# Variants of an antibody Fv against a bacterial SocA-like antitoxin

The target is a bacterial antitoxin SocA-like Panacea domain-containing protein.

Target sequence: MADVFDVSAYILKKAGPMTAMKLQKLVYYSQAWSLVWDESPLFDERIEAWANGPVCPDLYFEHQGQFTVSREPKGDAKALTKDERETVDAILKHYGNKRAHWLSDLTHKEDPWRNARRGLPDGVRSNRVISHASMAEFYGNL

Starting Fv, with heavy (HC) and light (LC) chains each numbered sequentially: VH: QVQLQESGPGLVKPSETLSLTCTVSGFSKTSHFIHWVRQAPGKGLEWLGVILEPNHALYNTPFTSRLTISVDTSKNQFSLKLSSVTAADTAVYYCARLGRRRSAHWGQGTLVTVSS VL: EIVLTQSPDFQSVTPKEKVTITCRASQSVEDLLHWYQQKPDQSPKLLIKHASELASGIPSRFSGSGSGTDFTLTINSLEAEDAATYYCQQVLTKRRTFGQGTKLEIK

Predicted complex (target, then binder):
């Protein structure tokens, strides 16, 4: 069973080094579309609705102090199944050439992040969880 | 390896509550989106409902008043309860992961007989 | 509710024949239709996913086609082991629905 570090390792293997912010968004979209396509999460680690978009805190703290991430030593890219790799590959094809801020701005316009932040001022810190059902509902109806 | 296993009593009296458990392994500890499907002897497959998260389940319309589907995320354990059963509820009950594009994983099924 | 209607309900077939089973949806399900095979006392087995792609380990004599409302499962050269009941399933909506089933028996 894969964890978020395995997914991160796979993304970095396939796409090369990137900003920590971009990696977080690609991890988020990989989880969201796994829920839509397979009705199964790629990983158990929660995603929270932070001010700059969806963030997996476990992954964030592993990358603390790094602007660019090139390796994920806690992850093993080979832990992903064929179907899981296909999901992440599709995300990389669709979103992988987008800049981190473009992806962050996109998540701010989408219900899973917006609804988890409902009632909070812009820029305020939050650790509210973006639920699997919220992701599956929104992206499954696009 | 993804595995789903149904368990529970094979015999239930009329008017009582049918209660089943589905244990899922080979997935994450917070696996959700488990469907329940039943099949009466000699009949087709009938979708009962799906659990999306602990407080969010969807039910097939005829069952909305009698059916409860739930999950204990700490144990990766799913439950089905069907109240006020009759002989018409005699069936093999399946739990399943029914992906939209790629995966489908079914339990082996468990026969529940409602004795008259 | 999306209703799936299969045809025929039952067919008695001879080995090596070509067999065609149809599934018609009450409204478009795009290509989000699966086919299952079920043998007695077994769980359903995924045969064709999203209208036309063979599931892992499924023999090439099986094929699927169609989109929207009209779908077909074809067995190009029937083998004795293909005697089973076949179901279509739409996966467009979270409320899954199944066709009523088509039973194939060997003459």
């Amino acid at each position: 069973m894969a964890d978020v570090f395995d997914v991160s390792a796979y993304i970095l293997k396939k796409a090369g080094p990137m900003t920590a912010m971009k990696l977080q968004k690609l991890v988020y979209y990989s989880q969201a579309w796994s829920l839509v396509w397979d009705e199964s999460p790629l990983f158990d680690e929660r995603i929270e609705a932070w001010a700059n978009g969806p963030v997996c805190p476990d992954l964030y703290f592993e990358h603390q102090g790094q602007f660019t991430v090139s390796r994920e030593p806690k992850g093993d890219a080979k832990a992903l199944t064929k179907d899981e790799r296909e999901t992440v590959d599709a995300i990389l094809k669709h979103y992988g050439n987008k800049r981190a801020h473009w992806l962050s701005d996109l998540t701010h316009k989408e219900d899973p992040w917006r609804n988890a932040r409902r009632g909070l001022p812009d820029g305020v810190r939050s650790n509210r969880v973006i639920s699997h059902a919220s992701m599956a509902e929104f992206y499954g109806n696009l | 390896q993804v595995q789903l296993q149904e368990s529970g009593p094979g015999l239930v009296k009329p008017s009582e509550t049918l209660s089943l458990t589905c244990t899922v392994s080979g997935f994450s500890k917070t696996s959700h989106f488990i469907h329940w499907v039943r099949q009466a002897p000699g009949k087709g497959l009938e979708w009962l409902g799906v659990i999306l998260e602990p407080n969010h389940a969807l039910y097939n319309t005829p069952f909305t008043s009698r059916l409860t589907i739930s999950v204990d995320t700490s144990k990766n354990q799913f439950s089905l309860k069907l109240s006020s059963v009759t002989a018409a509820d005699t069936a093999v009950y399946y739990c399943a992961r029914l992906g939209r594009r790629r995966s489908a994983h079914w339990g082996q099924g468990t026969l529940v007989t409602v004795s008259s | 509710e999306i209703v799936l209607t299969q045809s025929p309900d039952f067919q008695s077939v001879t080995p090596k024949e070509k067999v065609t089973i149809t599934c018609r949806a009450s409204q478009s399900v795009e290509d989000l239709l699966h086919w299952y095979q079920q043998k007695p006392d077994q769980s359903p087995k995924l045969l064709i996913k999203h209208a036309s792609e063979l599931a892992s380990g499924i023999p090439s004599r099986f094929s699927g086609s169609g989109s929207g409302t009209d779908f077909t499962l074809t067995i190009n050269s029937l083998e004795a082991e293909d005697a089973a009941t076949y179901y279509c399933q739409q996966v467009l909506t979270k409320r899954r629905t199944f066709g009523q089933g088509t039973k194939l028996e060997i003459k």

Nothing here is measured in an assay; all structures and effects on binding are a model's predictions.

(1) The first mutant has phenylalanine in place of HC His35 and glutamate in place of HC Arg102, and is strongly disfavored against the starting design, which serves as the reference. In the reference, HC His35 hydrogen-bonds to target Glu39, while HC Arg102, in CDR-H3, forms salt bridges with target Asp38 and Glu86. The mutant has no reliable pose. Repulsion between the glutamate and this acidic patch is plausible, but the edits cannot be separated.

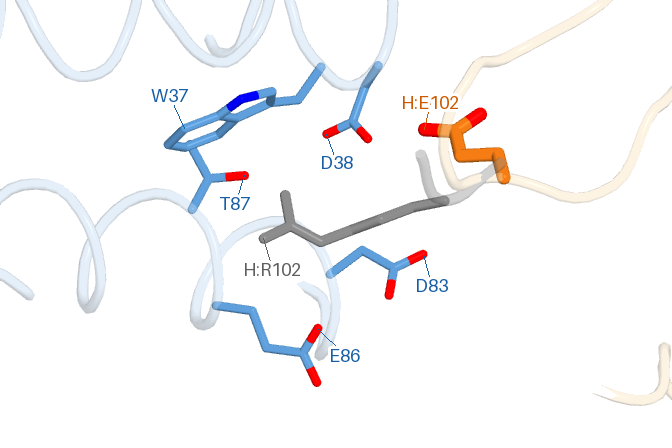
Glutamate (orange) in place of HC Arg102 (gray), with target Trp37, Asp38, Asp83, Glu86 and Thr87 (blue). In every panel, a dashed line is a polar contact in that particular model; the description keeps to bonds found in a majority of the models.

(2) Threonine in place of HC Ser28 is disfavored by the calculation. The CDR-H1 serine lies against target Met1 and hydrogen-bonds to target Asp44. Threonine keeps the hydroxyl and adds a methyl group, but the mutant's placement is too uncertain to explain the result.

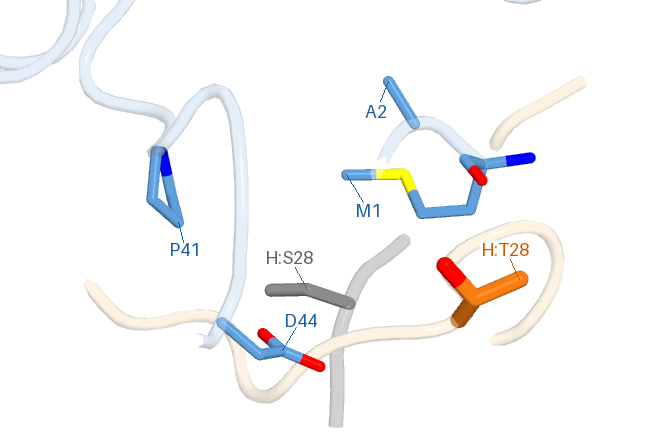
Threonine in place of HC Ser28, overlaid on the reference pose, with target Met1, Ala2, Pro41 and Asp44.

(3) With aspartate in place of HC Ser28 and lysine in place of HC Arg100, the mutant is disfavored. HC Arg100 rests on target Trp37, pairs with its backbone and hydrogen-bonds to the backbone of target Gly140. No dependable pose shows the new contacts, although the aspartate would put a like charge near target Asp44.

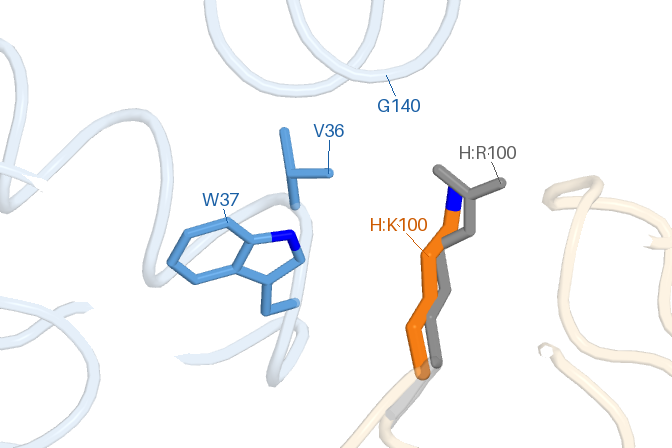
Lysine in place of HC Arg100, with target Val36, Trp37 and Gly140.

(4) Leucine in place of HC Gly99 is strongly disfavored. This CDR-H3 glycine only grazes target Trp37 and Asp38, and the model cannot place the mutant with confidence. The loop may lack room for a long, branched side chain.

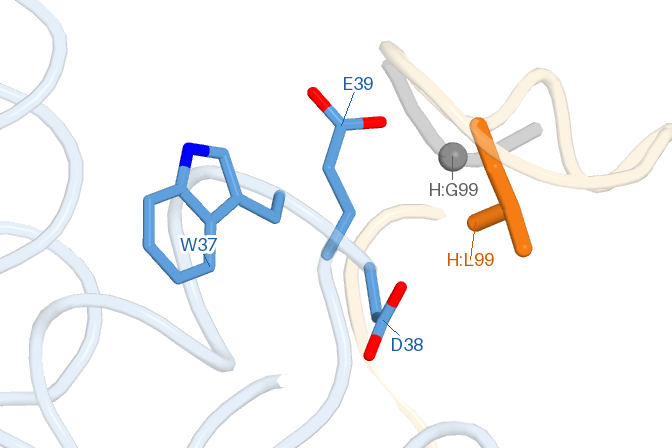
Leucine in place of HC Gly99, with target Trp37, Asp38 and Glu39.

(5) This mutant has lysine in place of LC Leu92 and isoleucine in place of LC Lys94, both in CDR-L3. The calculation strongly favors it, and it becomes the reference. LC Lys94 only brushes the target, whereas the isoleucine packs against helical target residues Ala136 and Glu137. LC Lys92 lightly meets target Gly140 and Leu142, where the leucine has no lasting contact. HC Leu52 and His56 also settle onto target Ala133, although some contacts lapse, including the bond from HC Ser28 to target Asp44. Better nonpolar coverage of the helix may explain the gain, but neither edit is tested alone.

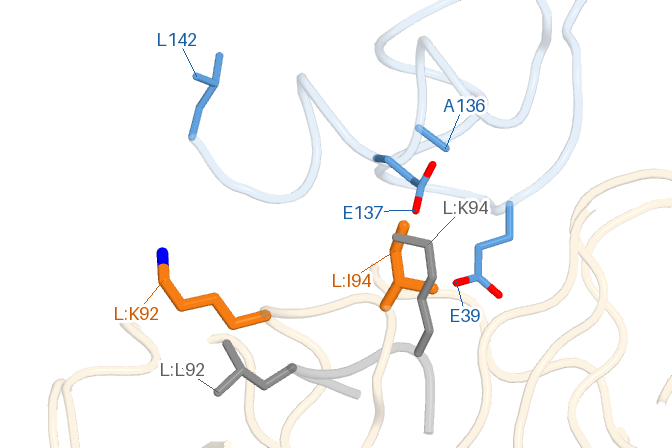
Isoleucine in place of LC Lys94 and lysine in place of LC Leu92, with target Glu39, Ala136, Glu137 and Leu142.

(6) Lysine in place of HC Arg102 is neutral in the calculation, so the reference keeps arginine. Both side chains lie against target Asp38 and Asp83, but only arginine forms salt bridges with them. Those particular bridges therefore seem dispensable when packing and positive charge remain.

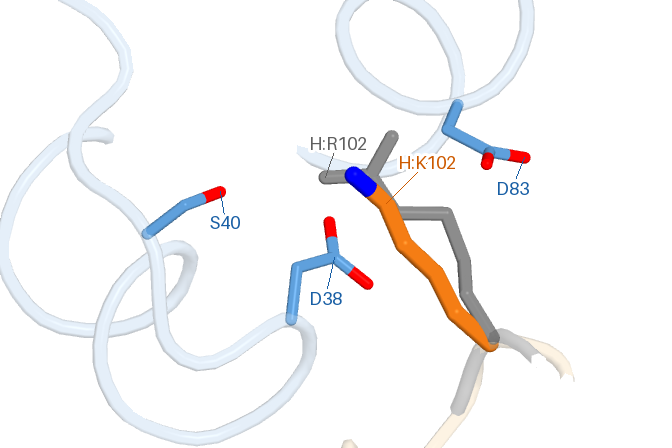
Lysine in place of HC Arg102, with target Asp38, Ser40 and Asp83.

(7) Arginine in place of HC Phe33, together with lysine in place of HC Arg100, is strongly disfavored. The phenyl ring sits against target Leu35, Glu39 and Ala136. Arginine instead bonds to the backbone of target Leu35 and forms a salt bridge with Glu39, giving up the packing on Leu35 and Ala136. HC Lys100 keeps the contacts with target Trp37, while HC Arg101 loses its links to target Asp38 and Thr87. The new polar contacts apparently fail to repay these losses.

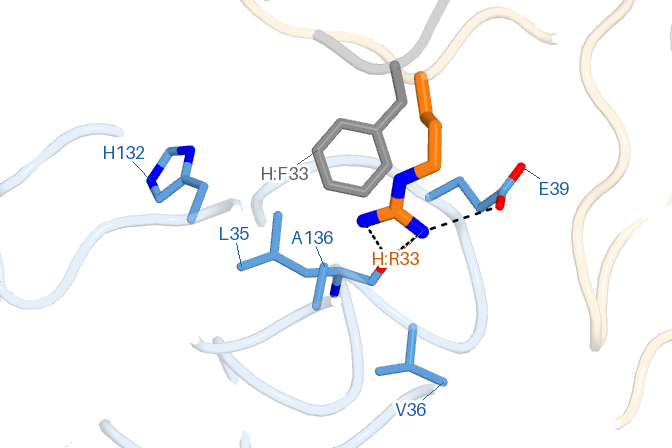
Arginine in place of HC Phe33, with target Leu35, Val36, Glu39, His132 and Ala136.

(8) With arginine in place of HC Lys29 and glutamine in place of HC His32, the mutant is favored and becomes the reference. Arginine retains the lysine's contacts with target Met1, Leu42 and Glu84, and adds packing on target Pro41 and hydrogen bonds to the backbone of Ala2 and Pro41. Its broad guanidinium group suits a cluster of backbone carbonyls. HC Gln32 lets go of target His132, to which HC Ser31 now bonds. The contacts suggest that arginine drives the gain, though the pairing leaves this unproven.

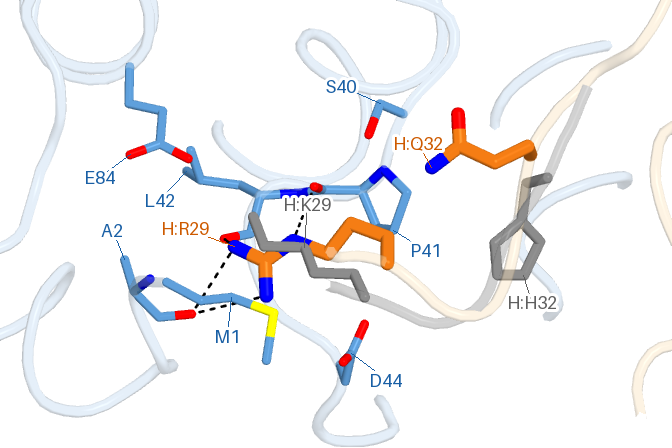
Arginine in place of HC Lys29 and glutamine in place of HC His32, with target residues including Met1, Ala2, Pro41, Leu42 and Glu84.

(9) Tyrosine in place of HC Leu58 and glutamine in place of LC Thr93 give a mutant that the calculation disfavors. Tyrosine keeps the leucine's packing on target Glu137 and adds a hydrogen bond to it, while glutamine loses the threonine's faint contact with target Gly140 and Asn141. HC Glu53 releases target Ser131, and HC Arg101 loses its polar links to target Asp38 and Thr87. These losses may outweigh the local gain.

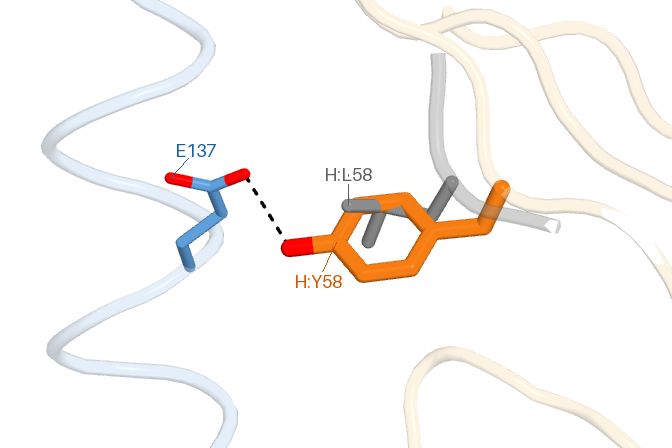
Tyrosine in place of HC Leu58, with target Glu137.

(10) The mutant with leucine in place of HC His56 and asparagine in place of HC Arg101 is strongly disfavored. Leucine lacks the histidine's hydrogen bond to target Glu137 and scarcely reaches target Ala133. Asparagine preserves the packing and backbone pairing with target Trp37, but loses the salt bridge to target Asp38 and the bond to Thr87. Each edit removes a partner of a target carboxylate, so either could contribute.

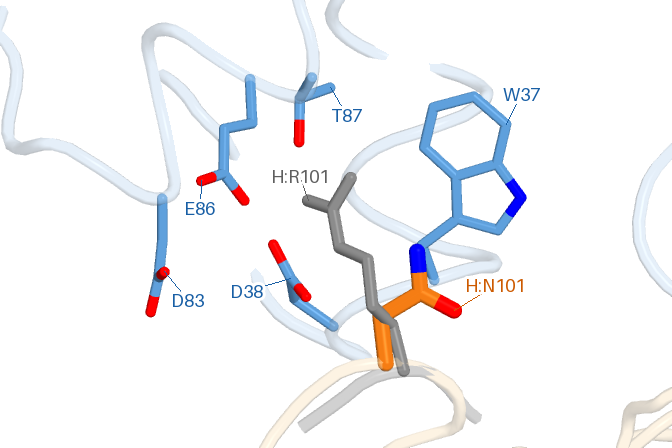
Asparagine in place of HC Arg101, with target Trp37, Asp38, Asp83, Glu86 and Thr87.

(11) Isoleucine in place of HC Arg29, combined with threonine in place of LC Lys92, is disfavored. The isoleucine side chain can supply neither the hydrogen bonds to the target backbone nor the salt bridge to target Glu84, and finds no stable contact. LC position 92 stays at the margin, near target Gly140, so the heavy-chain edit is the likelier cause.

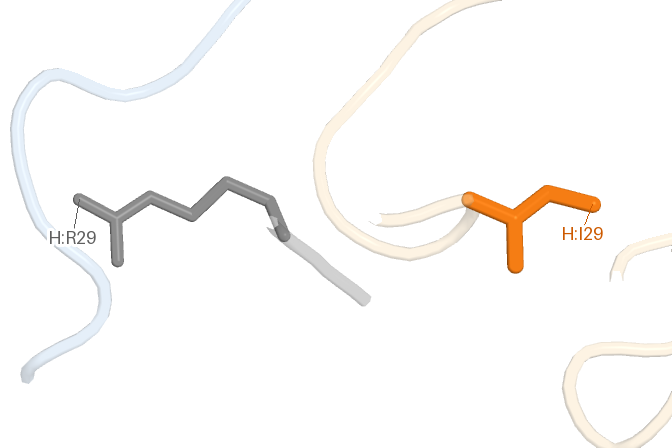
Isoleucine in place of HC Arg29, with the reference overlaid on the mutant's pose and no target residue near enough to draw.

(12) Glycine in place of HC Leu58 is disfavored by the calculation. The CDR-H2 leucine leans on target Glu137, and glycine removes that contact without changing others. This suggests that nonpolar packing is useful even against a charged residue, whose side chain is partly hydrocarbon.

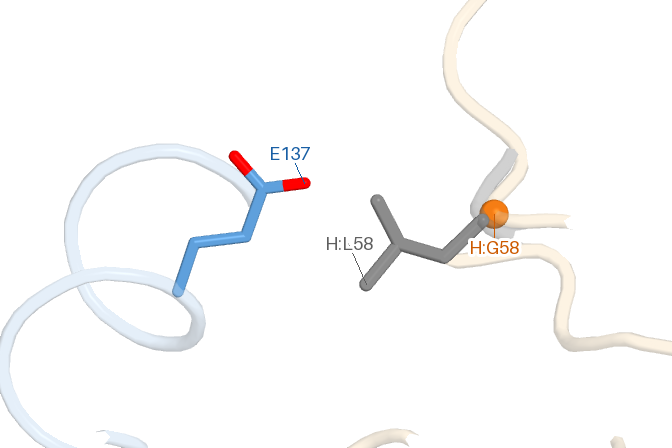
Glycine in place of HC Leu58, with target Glu137.

(13) Histidine in place of HC Arg29 and lysine in place of HC Phe33 are strongly disfavored together. The mutant yields no trustworthy pose. Histidine is probably too short to reproduce the arginine's bonds to the target backbone and Glu84, and lysine offers no flat nonpolar face to target Leu35 and Ala136.

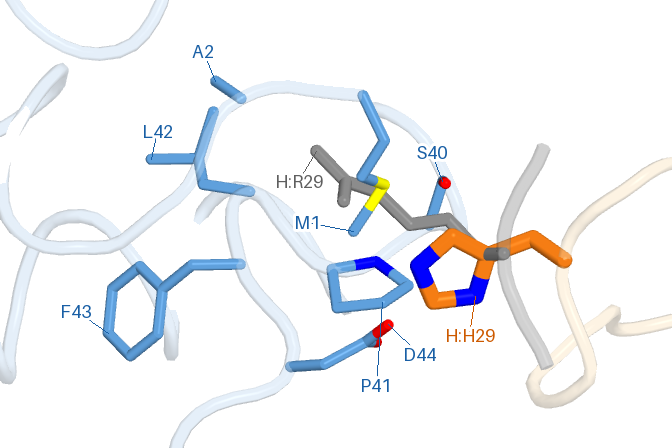
Histidine in place of HC Arg29, with target residues including Met1, Ala2, Pro41, Leu42 and Asp44.

(14) This mutant carries asparagine in place of HC Arg97 and tyrosine in place of HC Arg102, and the calculation disfavors it. The shorter asparagine loses a hydrogen bond to the backbone of target Asp38. Tyrosine still touches that residue, but forms no salt bridge and leaves target Asp83. Reduced positive charge over an acidic surface is a reasonable explanation.

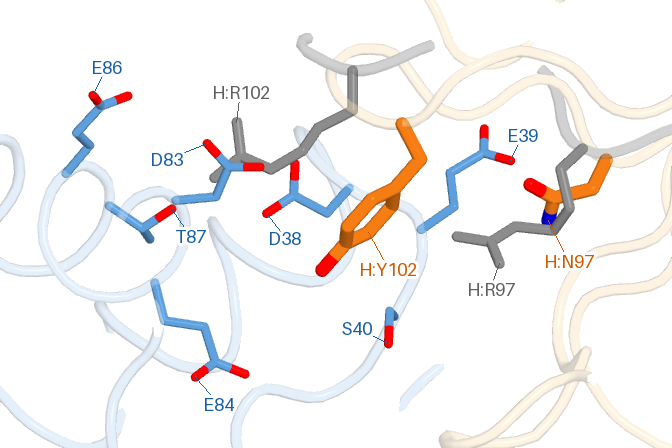
Tyrosine in place of HC Arg102 and asparagine in place of HC Arg97, with target residues including Asp38, Glu39, Asp83 and Glu86.

(15) Tyrosine in place of HC Phe33 is strongly disfavored. The ring still meets target Leu35, Glu39 and Ala136, so its own contacts do not explain the penalty. Elsewhere, HC Arg29 loses its salt bridge to target Glu84 and HC Ser31 its bond to target His132, while HC Glu53 gains bonds to the target backbone. The added hydroxyl may be poorly accommodated and shift CDR-H1.

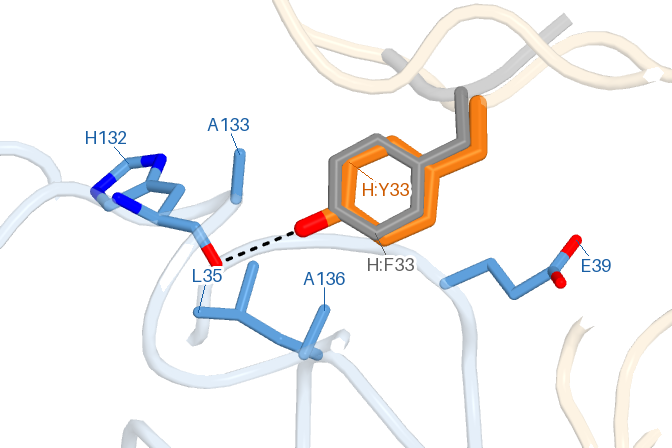
Tyrosine in place of HC Phe33, with target Leu35, Glu39, His132, Ala133 and Ala136.

(16) Proline in place of HC Gly99 is favored, and the mutant becomes the reference. Where glycine only skims target Trp37 and Glu39, proline rests on target Asp38. HC Arg102 gains a salt bridge to target Glu86 and a bond to target Thr87, as HC Arg101 gives up its links to target Asp38 and Thr87. The compact ring may fit where leucine does not, and may also stiffen the loop.

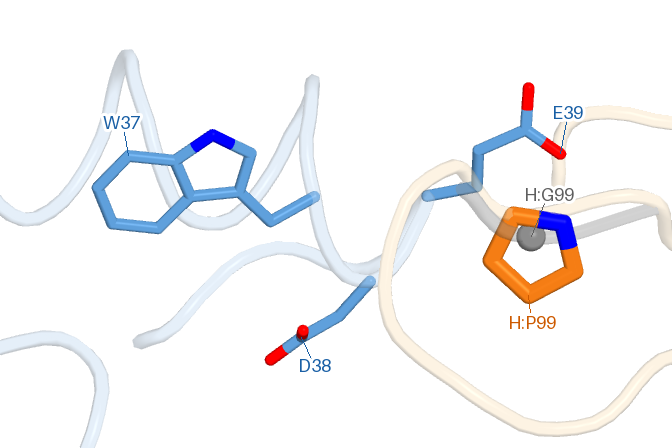
Proline in place of HC Gly99, with target Trp37, Asp38 and Glu39.

The best design combines HC Arg29, Gln32 and Pro99 with LC Lys92 and Ile94. The calculation strongly favors it over the start and models its interface with confidence.

Final sequence: VH: QVQLQESGPGLVKPSETLSLTCTVSGFSRTSQFIHWVRQAPGKGLEWLGVILEPNHALYNTPFTSRLTISVDTSKNQFSLKLSSVTAADTAVYYCARLPRRRSAHWGQGTLVTVSS VL: EIVLTQSPDFQSVTPKEKVTITCRASQSVEDLLHWYQQKPDQSPKLLIKHASELASGIPSRFSGSGSGTDFTLTINSLEAEDAATYYCQQVKTIRRTFGQGTKLEIK

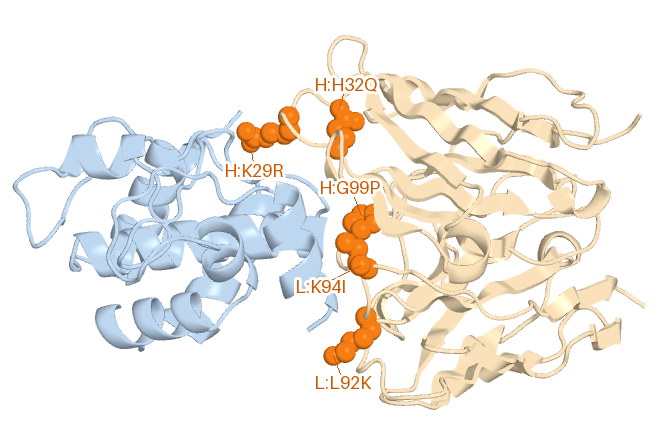
The final complex, with the target in pale blue, the binder in pale orange and side chains that differ from the start as orange spheres.

The predictions favor a binder that meets this acidic surface with positive charge and hydrogen-bond donors. HC Arg29 ties the target's N-terminus and Pro41 loop to target Glu84, and HC position 102 accepts arginine or lysine beside target Asp38 and Asp83. HC His35 and LC Arg96 engage target Glu39, HC Arg97 bonds to the adjoining backbone, and HC Arg100 and Arg101 pair with the backbone of target Trp37.

They also favor well-fitted nonpolar side chains: phenylalanine at HC 33, leucine at HC 58 and isoleucine at LC 94 against the target helix bearing Ala136 and Glu137, and proline at HC 99. The calculation argues against a hydroxyl at HC 33, leucine at HC 99, threonine at HC 28 and removal of the HC 58 side chain. On the evidence of paired edits only, it also discourages a positive charge at HC 33, acidic residues facing the target's carboxylates, and the loss of those carboxylates' polar partners.